The target is a transcriptional regulator HTH-type FeoC domain-containing protein from Prosthecochloris.

Target sequence: MSLVDLKDYLQKRKRVSIGDLSIHFRTSSTALEPMLEHWVRKGSVQKVAHEGCCQGTHVGCSCGGNHQEWYEWTGG

Starting antibody Fv, with VH and VL each numbered sequentially: VH: EVQLVESGGGLVQPGGSLRLSCAASGFTIRNFDMTWVRQAPGKGLEWVSYIYSKKGHTYYADSVKGRFTISRDNSKNTLYLQMNSLRAEDTAVYYCARLPILGTEYDEEVWGQGTLVTVSS VL: DIQMTQSPSSLSASVGDRVTITCQASQDIENLVNWYQQKPGKAPKLLIYDADNLATGVPSRFSGSGSGTDFTFTISSLQPEDIATYYCQQDLYLPYTFGQGTKVEIK

Structure prediction before any mutation:
């Protein structure tokens, strides 16, 4: 898979976890991280802090160390 | 205030080794993508190596792969380029650079002044 | 590796002239072309990123356009301080590659 494939998918999905990306592209998180950092540096994608289950809107949610990182399309 | 200063260049024989240093001030080196670019005398620019922020994945041009190693020491806020098995075609001014993070306050690309490496008998 | 071919290799123009430099990529690189200025004895300076975006602090007489394989860099009104060598560079595919450079002089 290419940097362009990753950008197009993020643009389509708007927000996606690195785990979901790994499953979708059949590519390890370790291999995806540099590609995601490329688009973050270009301003097209933003790394989102642990906002899944541990944002203030999810009472009782455990924010254990296994929470995956999320990436959001910023359109840039 | 943000600055990069290269050092460690000099004259070396073919097959020799040098380590270049790139001292950063005004920012934390671990938080940025960093790169080395070289320019042979009278020639154009050539990308050499890249280290990603945080986890620090590394990449190399084919011409230097296996001979050069990019690394950083976050406690010294310094980027390195270890150059082994040097050849005449490695003669160049070596620049380090901090890549910008567009859409943030860190949107400036920053370059050092360069350090000259001469590989000659 | 992606080849970046610049034209012309050098040019000479008068103050106030419009200057155009072209760059052709050996394959589609979308809009991920950057343009750099390098003055003698100095490090390169980023002027244009991603084909048509002006870098912070760069004068508005500099501009860029293009996508795919064909890219153009323009100085709308050449100034004496614009004497330099200009490089295009692609950063979509590793290894990142530069054009061979275009030397711009004032006559």

All structures and binding effects described here are computer predictions rather than measurements.

Q: How does a mutant with VH Tyr52 to Phe and VL Leu32 to Tyr bind compared with its parent, the starting design?

A: It is predicted to bind more tightly and becomes the parent, the design that subsequent mutants are built on. In CDR-L1, Leu32 lay against the target's Trp39 and Lys42, whereas the longer tyrosine lies against Trp39 and Lys7. In CDR-H2, Phe52 stays on target Pro34 but leaves Glu37. Reaching Lys7 may help, though neither replacement can be credited alone.

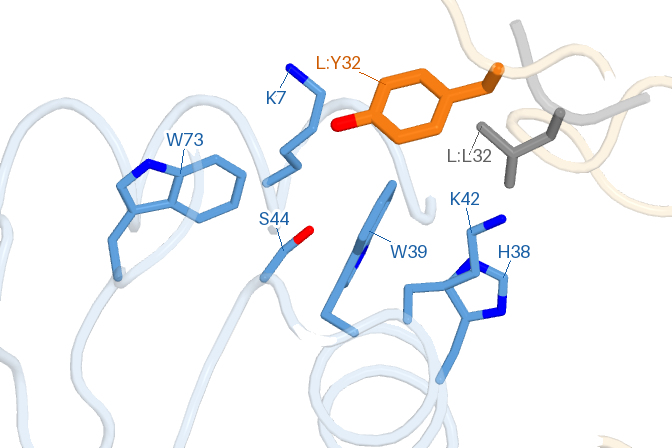
VL Leu32 to Tyr near target Lys7, Trp39 and Lys42, with the old side chain gray, the new one orange and the target's residues blue. In every panel, a dashed line is a polar contact in that particular model; the text counts only contacts that most of the models share.

Q: Does VL Leu94 to Tyr give tighter binding than the parent?

A: Yes, predicted binding is tighter, and the replacement is kept. This CDR-L3 position touches the target's Leu3 before and after. The broad ring may cover that hydrophobic helix residue better, but the contacts do not explain the gain, and a hydrogen bond from VH His57 to the backbone of target Thr30 is even lost.

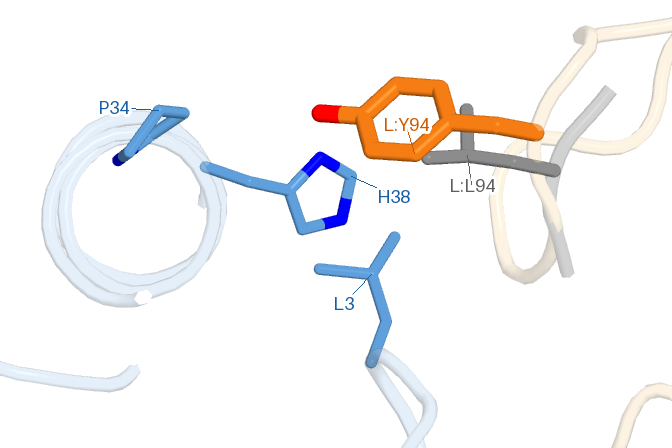
VL Leu94 to Tyr with target Leu3, Pro34 and His38.

Q: Would you expect VH Lys55 to Ala with VL Asp91 to Thr to loosen the binder's hold?

A: Yes, the predicted hold loosens greatly, and the parent stays. Lys55 in CDR-H2 formed a salt bridge with the target's Glu33. Asp91 in CDR-L3 formed one with target Lys42, along with a backbone hydrogen bond to His38. Neither new residue is charged, so neither can make a salt bridge. The mutant cannot be placed reliably on the target, and either loss could be responsible.

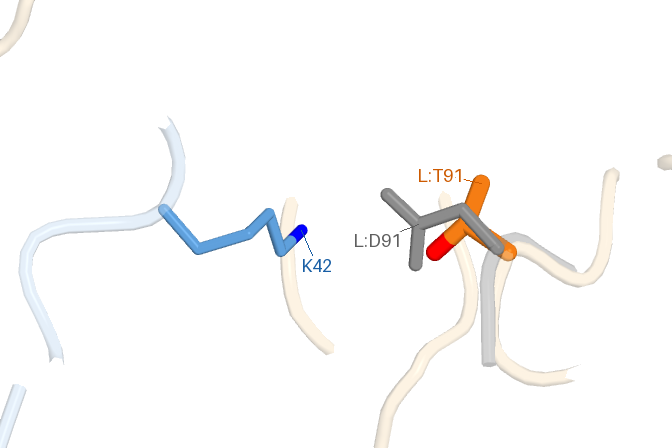
VL Asp91 to Thr, laid over the parent's pose, with target Lys42.

Q: How does the mutant with VH His57 to Tyr and VL Glu30 to Arg compare with the parent?

A: It is predicted to bind far more weakly and is dropped. His57 in CDR-H2 touched the target's Thr30 and Pro34 and hydrogen-bonded to Glu33. Glu30 in CDR-L1 paired with target Lys7, despite the nearby Asp8. Arginine would turn that attraction to Lys7 into repulsion, a plausible cause, although the mutant's binding geometry is too uncertain to confirm it.

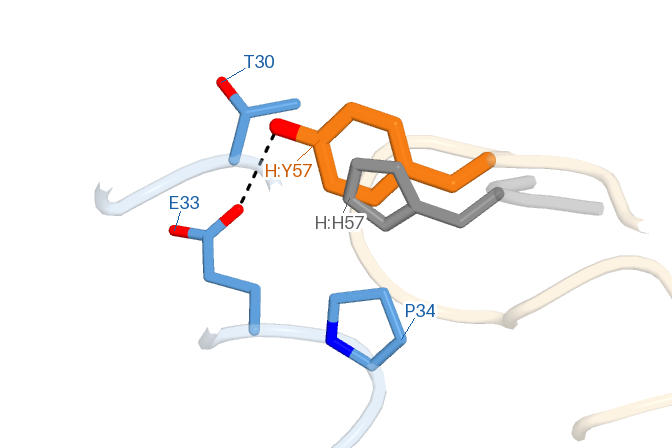
VH His57 to Tyr with target Thr30, Glu33 and Pro34.

Q: With VL Leu92 to Phe and VL Tyr93 to Phe, does the binder grip the target more tightly?

A: No, computed binding is much weaker, so the parent is retained. Both CDR-L3 residues rested on the target's Val4, and Leu92 also met Trp39. The patch is hydrophobic, but a rigid ring at 92 may be too bulky for it, or the hydroxyl at 93 may matter. No dependable model of the complex emerges to decide between these.

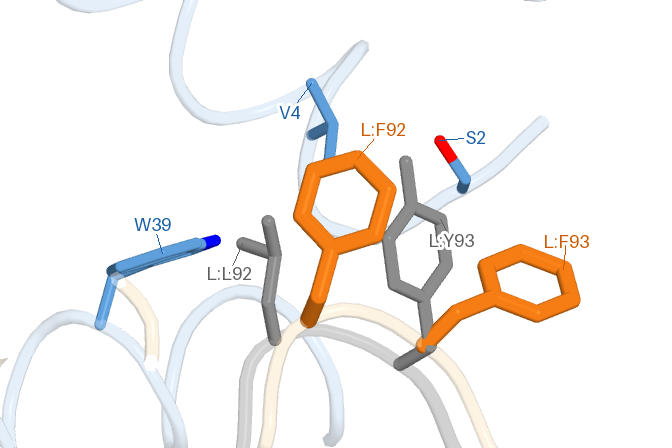
VL Leu92 to Phe and Tyr93 to Phe, laid over the parent's pose, with target Ser2, Val4 and Trp39.

Q: Should VH Leu102 to Ser with VL Asp91 to Ser loosen the hold?

A: Yes, it is predicted to loosen sharply, and neither is kept. Leu102 in CDR-H3 lay along the target's Lys42 and made a backbone-to-backbone hydrogen bond with Arg41. Serine offers little surface in its place, and at VL 91 it removes the charge facing the same lysine. Both replacements thus probably weaken the grip on Lys42, though the mutant's placement is unresolved.

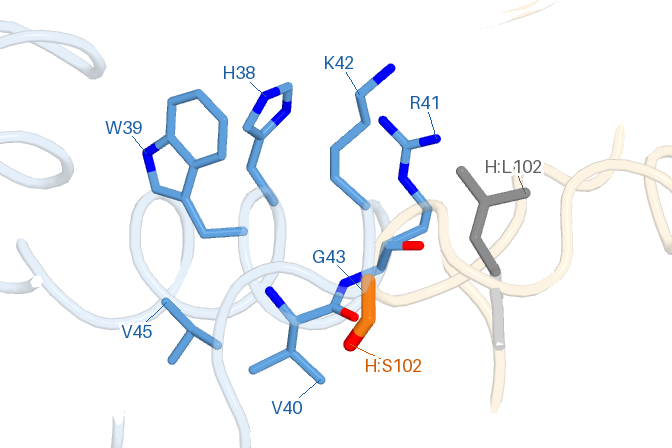
VH Leu102 to Ser, laid over the parent's pose, with the target stretch from His38 to Gly43.

Q: How does the VL Tyr32 to Met mutant bind relative to the parent?

A: It is predicted to bind far more weakly and is discarded. In this parent, the tyrosine spans the target's Lys7, Trp39 and Lys42. Methionine keeps Trp39 and Lys42 but misses Lys7, just as the original leucine did. CDR-L3 also loses contacts with target His38. This lone replacement suggests that position 32 needs to engage Lys7 as well as the tryptophan.

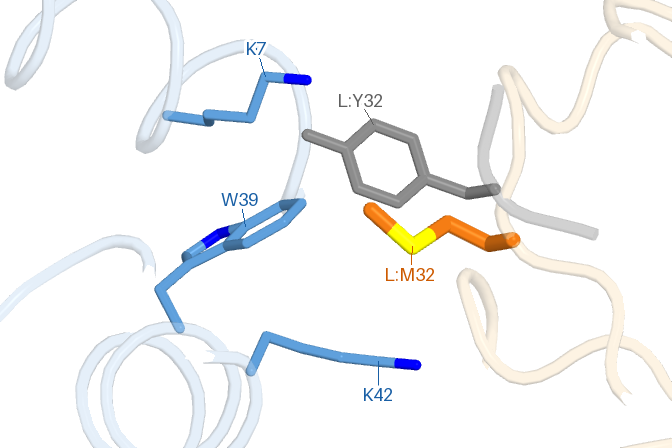
VL Tyr32 to Met with target Lys7, Trp39 and Lys42.

Q: Does VH His57 to Tyr with VL Asp91 to Glu bind more tightly than the parent?

A: No, predicted binding is essentially unchanged, and the parent stays. Like histidine, Tyr57 touches the target's Thr30 and Pro34 and hydrogen-bonds to Glu33. Glu91 gives up the backbone bond to target His38, but keeps the Lys42 salt bridge and reaches Arg41 too. Preserving the negative charge seems to be enough. Tolerance of Tyr57 here also points to VL Arg30 as the earlier liability.

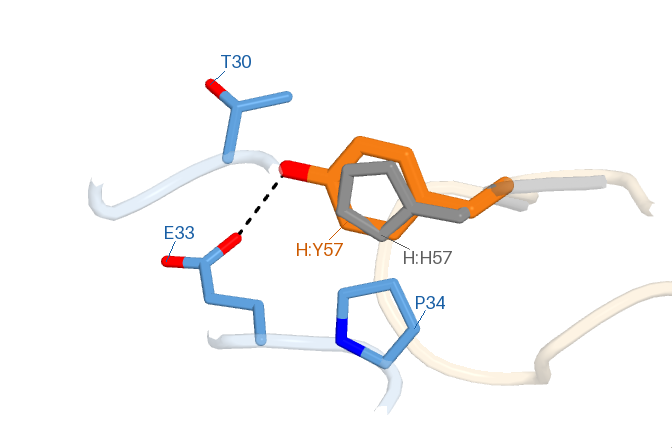
VH His57 to Tyr with target Thr30, Glu33 and Pro34.

Q: Would you expect VH Ser53 to Asn with VL Asp91 to Trp to loosen the hold?

A: Yes, the modelled hold is far looser, and the mutant is set aside. Ser53 in CDR-H2 hydrogen-bonded to the target's Glu37, a fit that the larger asparagine may disturb. Tryptophan puts a bulky neutral ring where an acid met target Lys42. No trustworthy arrangement is found, as with the other mutants lacking an acid at VL 91, though each carried a second replacement.

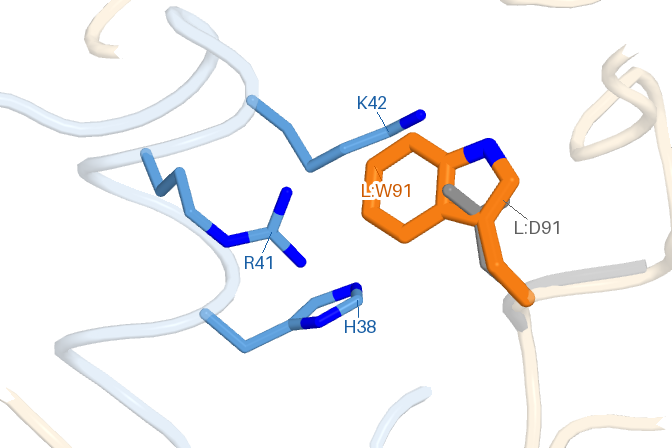
VL Asp91 to Trp, laid over the parent's pose, with target His38, Arg41 and Lys42.

Q: How does the mutant with VH Asp33 to Glu and VL Leu92 to Val compare with the parent?

A: It is predicted to bind more tightly and becomes the new parent. In CDR-H1, Glu33 retains the salt bridge to the target's Arg41, with less close packing, and still sits near the like-charged Glu37. The smaller Val92 keeps target Trp39 but lets go of Val4. Nothing in these contacts accounts for the improvement.

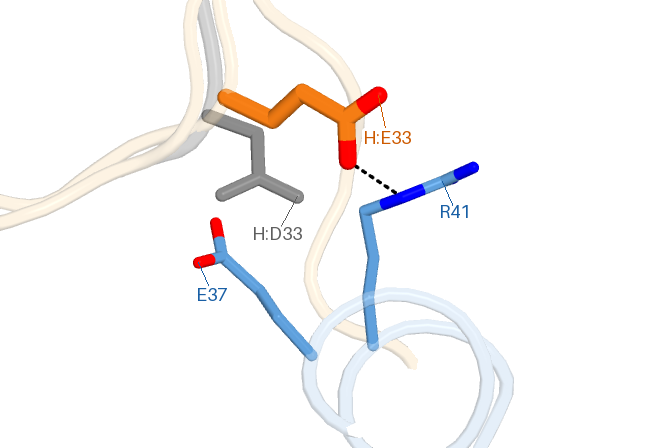
VH Asp33 to Glu with target Glu37 and Arg41.

Q: Is binding tighter with VH Phe52 to Tyr and VL Glu30 to Trp?

A: No, it is predicted to be weaker, and the parent stands. Phe52 here covers the target's Pro34 and Glu37, while the restored tyrosine touches only Pro34. Trp30 finds target Val4 but forfeits the salt bridge to Lys7. Hydrophobic contact may be a poor trade for that charge pair, although the replacement at 52 could contribute.

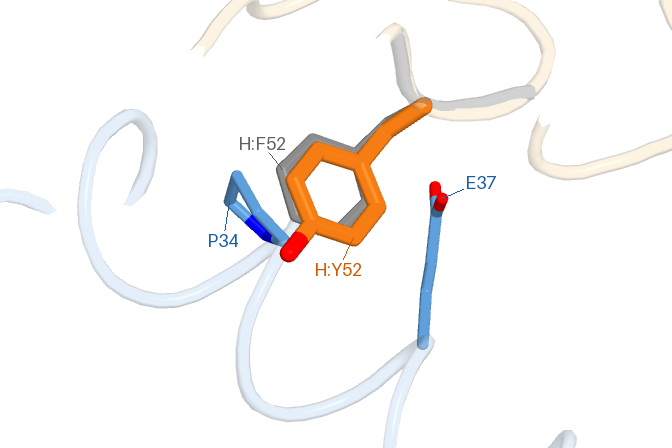
VH Phe52 to Tyr with target Pro34 and Glu37.

Q: Should VH Lys55 to Gly with VH His57 to Tyr loosen the hold?

A: No, the predicted hold is about the same, and the parent is kept. Glycine loses the salt bridge to the target's Glu33 and makes no lasting contact. Tyr57 stays on target Pro34 and exchanges Thr30 for Ala31. Unless the tyrosine compensates, the Lys55 bridge appears dispensable, which shifts suspicion for the earlier Ala55 mutant onto its companion, VL Thr91.

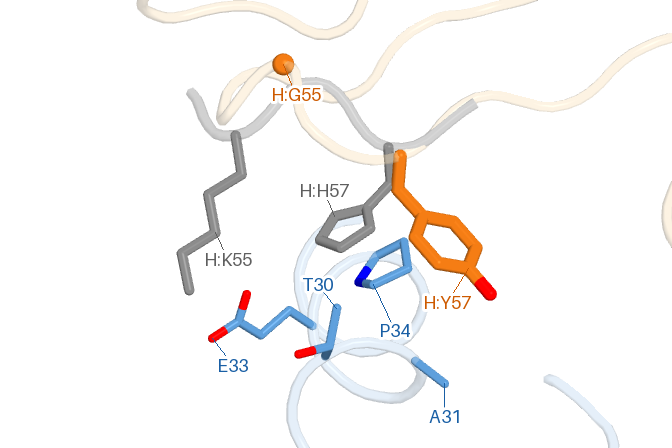
VH Lys55 to Gly and His57 to Tyr with target Thr30, Ala31, Glu33 and Pro34.

Q: How does the mutant with VH Ser53 to Asp and VL Tyr94 to His fare against the parent?

A: It is predicted to bind more weakly and is not carried forward. Serine's hydrogen bonding to the target's Glu37 vanishes, as expected when a hydroxyl donor gives way to a carboxylate facing another acid. The smaller, more polar His94 only grazes target Leu3, and VL Tyr32 loses Lys42. Either replacement could be costly.

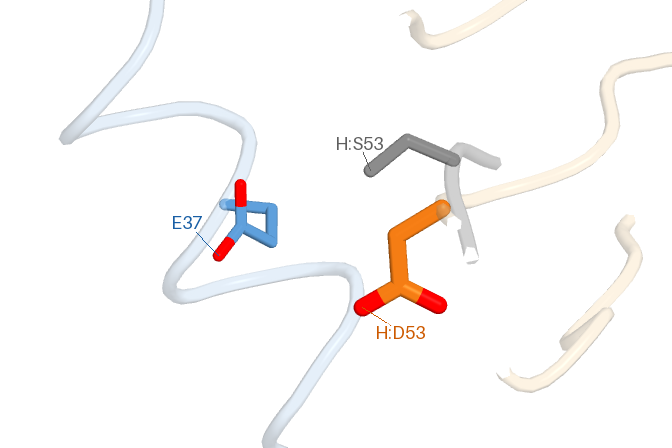
VH Ser53 to Asp with target Glu37.

Q: Does VH Ser53 to Asp with VL Asp50 to Thr bind more tightly than the parent?

A: No, computed binding is far weaker, and the parent remains. Asp53 now touches the target's Glu37 without hydrogen bonding and sits near the negative Glu33. In CDR-L2, Asp50 had a salt bridge to target Lys42, which threonine hardly reaches. The steeper fall than in the other Asp53 mutant suggests that this bridge matters.

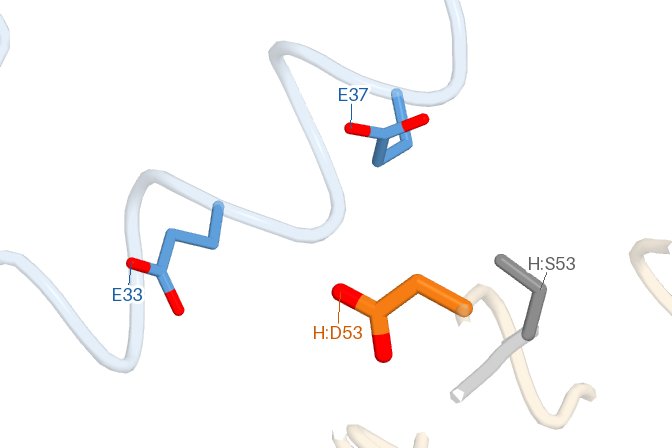
VH Ser53 to Asp with target Glu33 and Glu37.

Q: Would you expect VH Leu102 to Arg with VL Tyr32 to Glu to loosen the hold?

A: No, the predicted hold is essentially unchanged, so the parent stays. Arg102 preserves the backbone bond to the target's Arg41, and its long side chain lies along Lys42 as leucine did. Glu32 still touches target Trp39 and replaces ring contacts with salt bridges to Lys7 and Lys42. Unlike methionine, it engages both lysines, apparently letting charge stand in for an aromatic face.

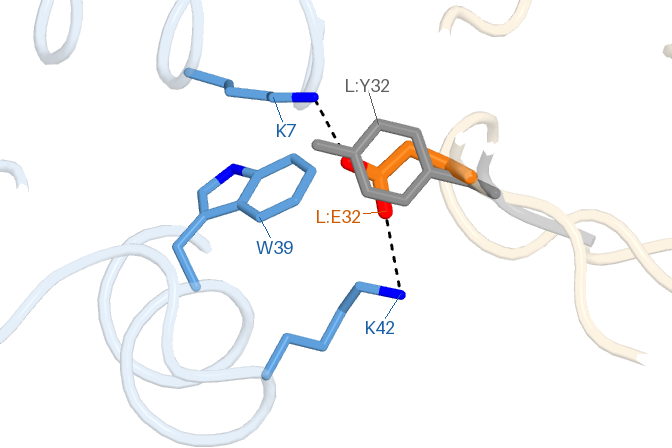
VL Tyr32 to Glu with target Lys7, Trp39 and Lys42.

Q: How does the VH Glu33 to Asp mutant compare with the parent?

A: It is predicted to bind about as the parent does, and Glu33 is retained. Both acids bridge to the target's Arg41 near Glu37, and aspartate's closer packing against them brings no clear benefit. Since this reversal costs nothing evident, the earlier gain probably came from VL Leu92 to Val.

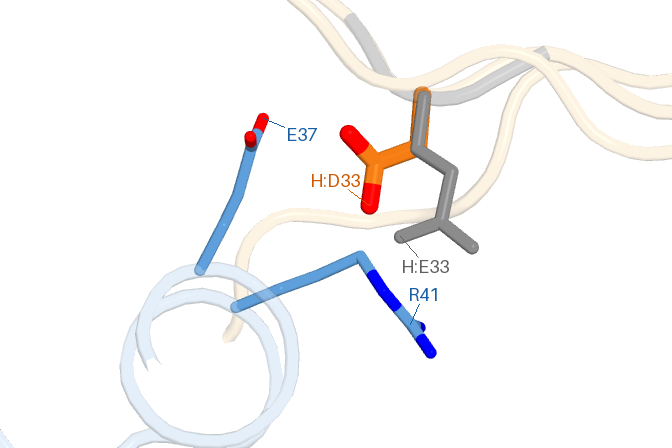
VH Glu33 to Asp with target Glu37 and Arg41.

Q: Does VL Val92 to Leu with VL Tyr96 to Phe bind more tightly than the parent?

A: Yes, predicted binding is tighter, and both are kept. Leu92 regains the target's Val4 alongside Trp39. In the same loop, Phe96 loses tyrosine's hydrogen bonds to target His38 and Arg41, but stays against His38 and gains Leu3. Nonpolar packing may outweigh those bonds. Valine seemed preferable at 92 before, so Phe96 may be responsible, but it is not tested alone.

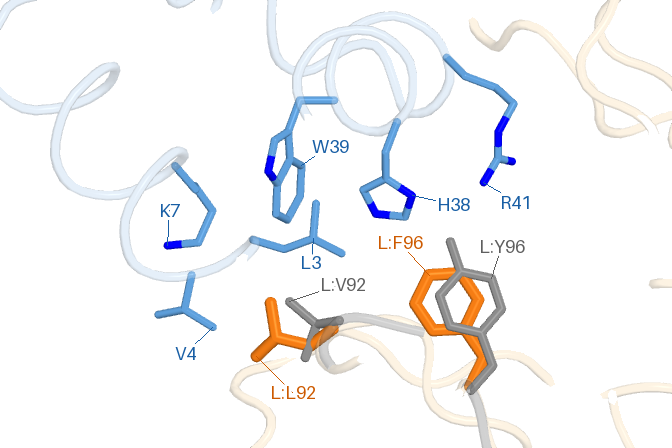
VL Val92 to Leu and Tyr96 to Phe with target Leu3, Val4, His38, Trp39 and Arg41.

This mutant is the best overall, predicted to bind far more tightly than the starting design. It carries VH Asp33 to Glu and Tyr52 to Phe, with VL Leu32 to Tyr, Leu94 to Tyr and Tyr96 to Phe.

Final sequence: VH: EVQLVESGGGLVQPGGSLRLSCAASGFTIRNFEMTWVRQAPGKGLEWVSYIFSKKGHTYYADSVKGRFTISRDNSKNTLYLQMNSLRAEDTAVYYCARLPILGTEYDEEVWGQGTLVTVSS VL: DIQMTQSPSSLSASVGDRVTITCQASQDIENYVNWYQQKPGKAPKLLIYDADNLATGVPSRFSGSGSGTDFTFTISSLQPEDIATYYCQQDLYYPFTFGQGTKVEIK

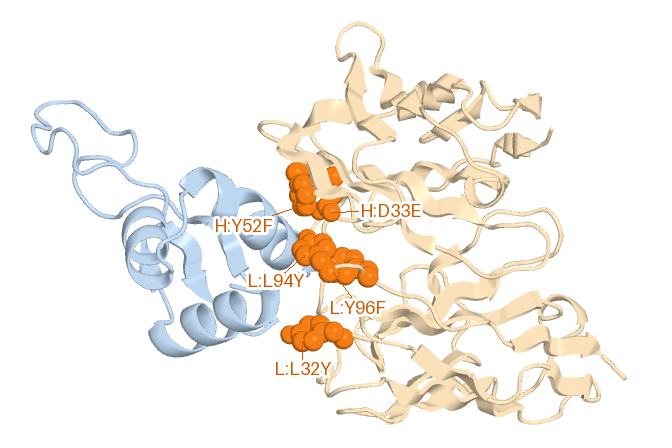
The final complex, with the target pale blue, the binder pale orange and side chains differing from the start as orange spheres.

The predictions favor a binder that meets this target's basic helix residues with acids: VL 50 and 91 for Lys42, VL 30 for Lys7, and VH 33 for Arg41. Aspartate or glutamate serves at VH 33 and VL 91. VL 32 should reach Lys7, Trp39 and Lys42 together, as tyrosine and glutamate do.

Over the target's Leu3, Val4, His38 and Trp39, they favor an aliphatic residue at VL 92, tyrosines at VL 93 and 94, and phenylalanine at VL 96. In VH, they favor Phe52 against target Pro34, the small donor Ser53 at Glu37, and a long side chain at 102 along Lys42, with more freedom at 55 and 57.

They disfavor removing the VL acids, methionine at VL 32, larger or acidic residues at VH 53, and paired phenylalanines at VL 92 and 93. Most of these preferences come from double mutants, and only Tyr94 over leucine and Tyr32 over methionine show an advantage in isolation.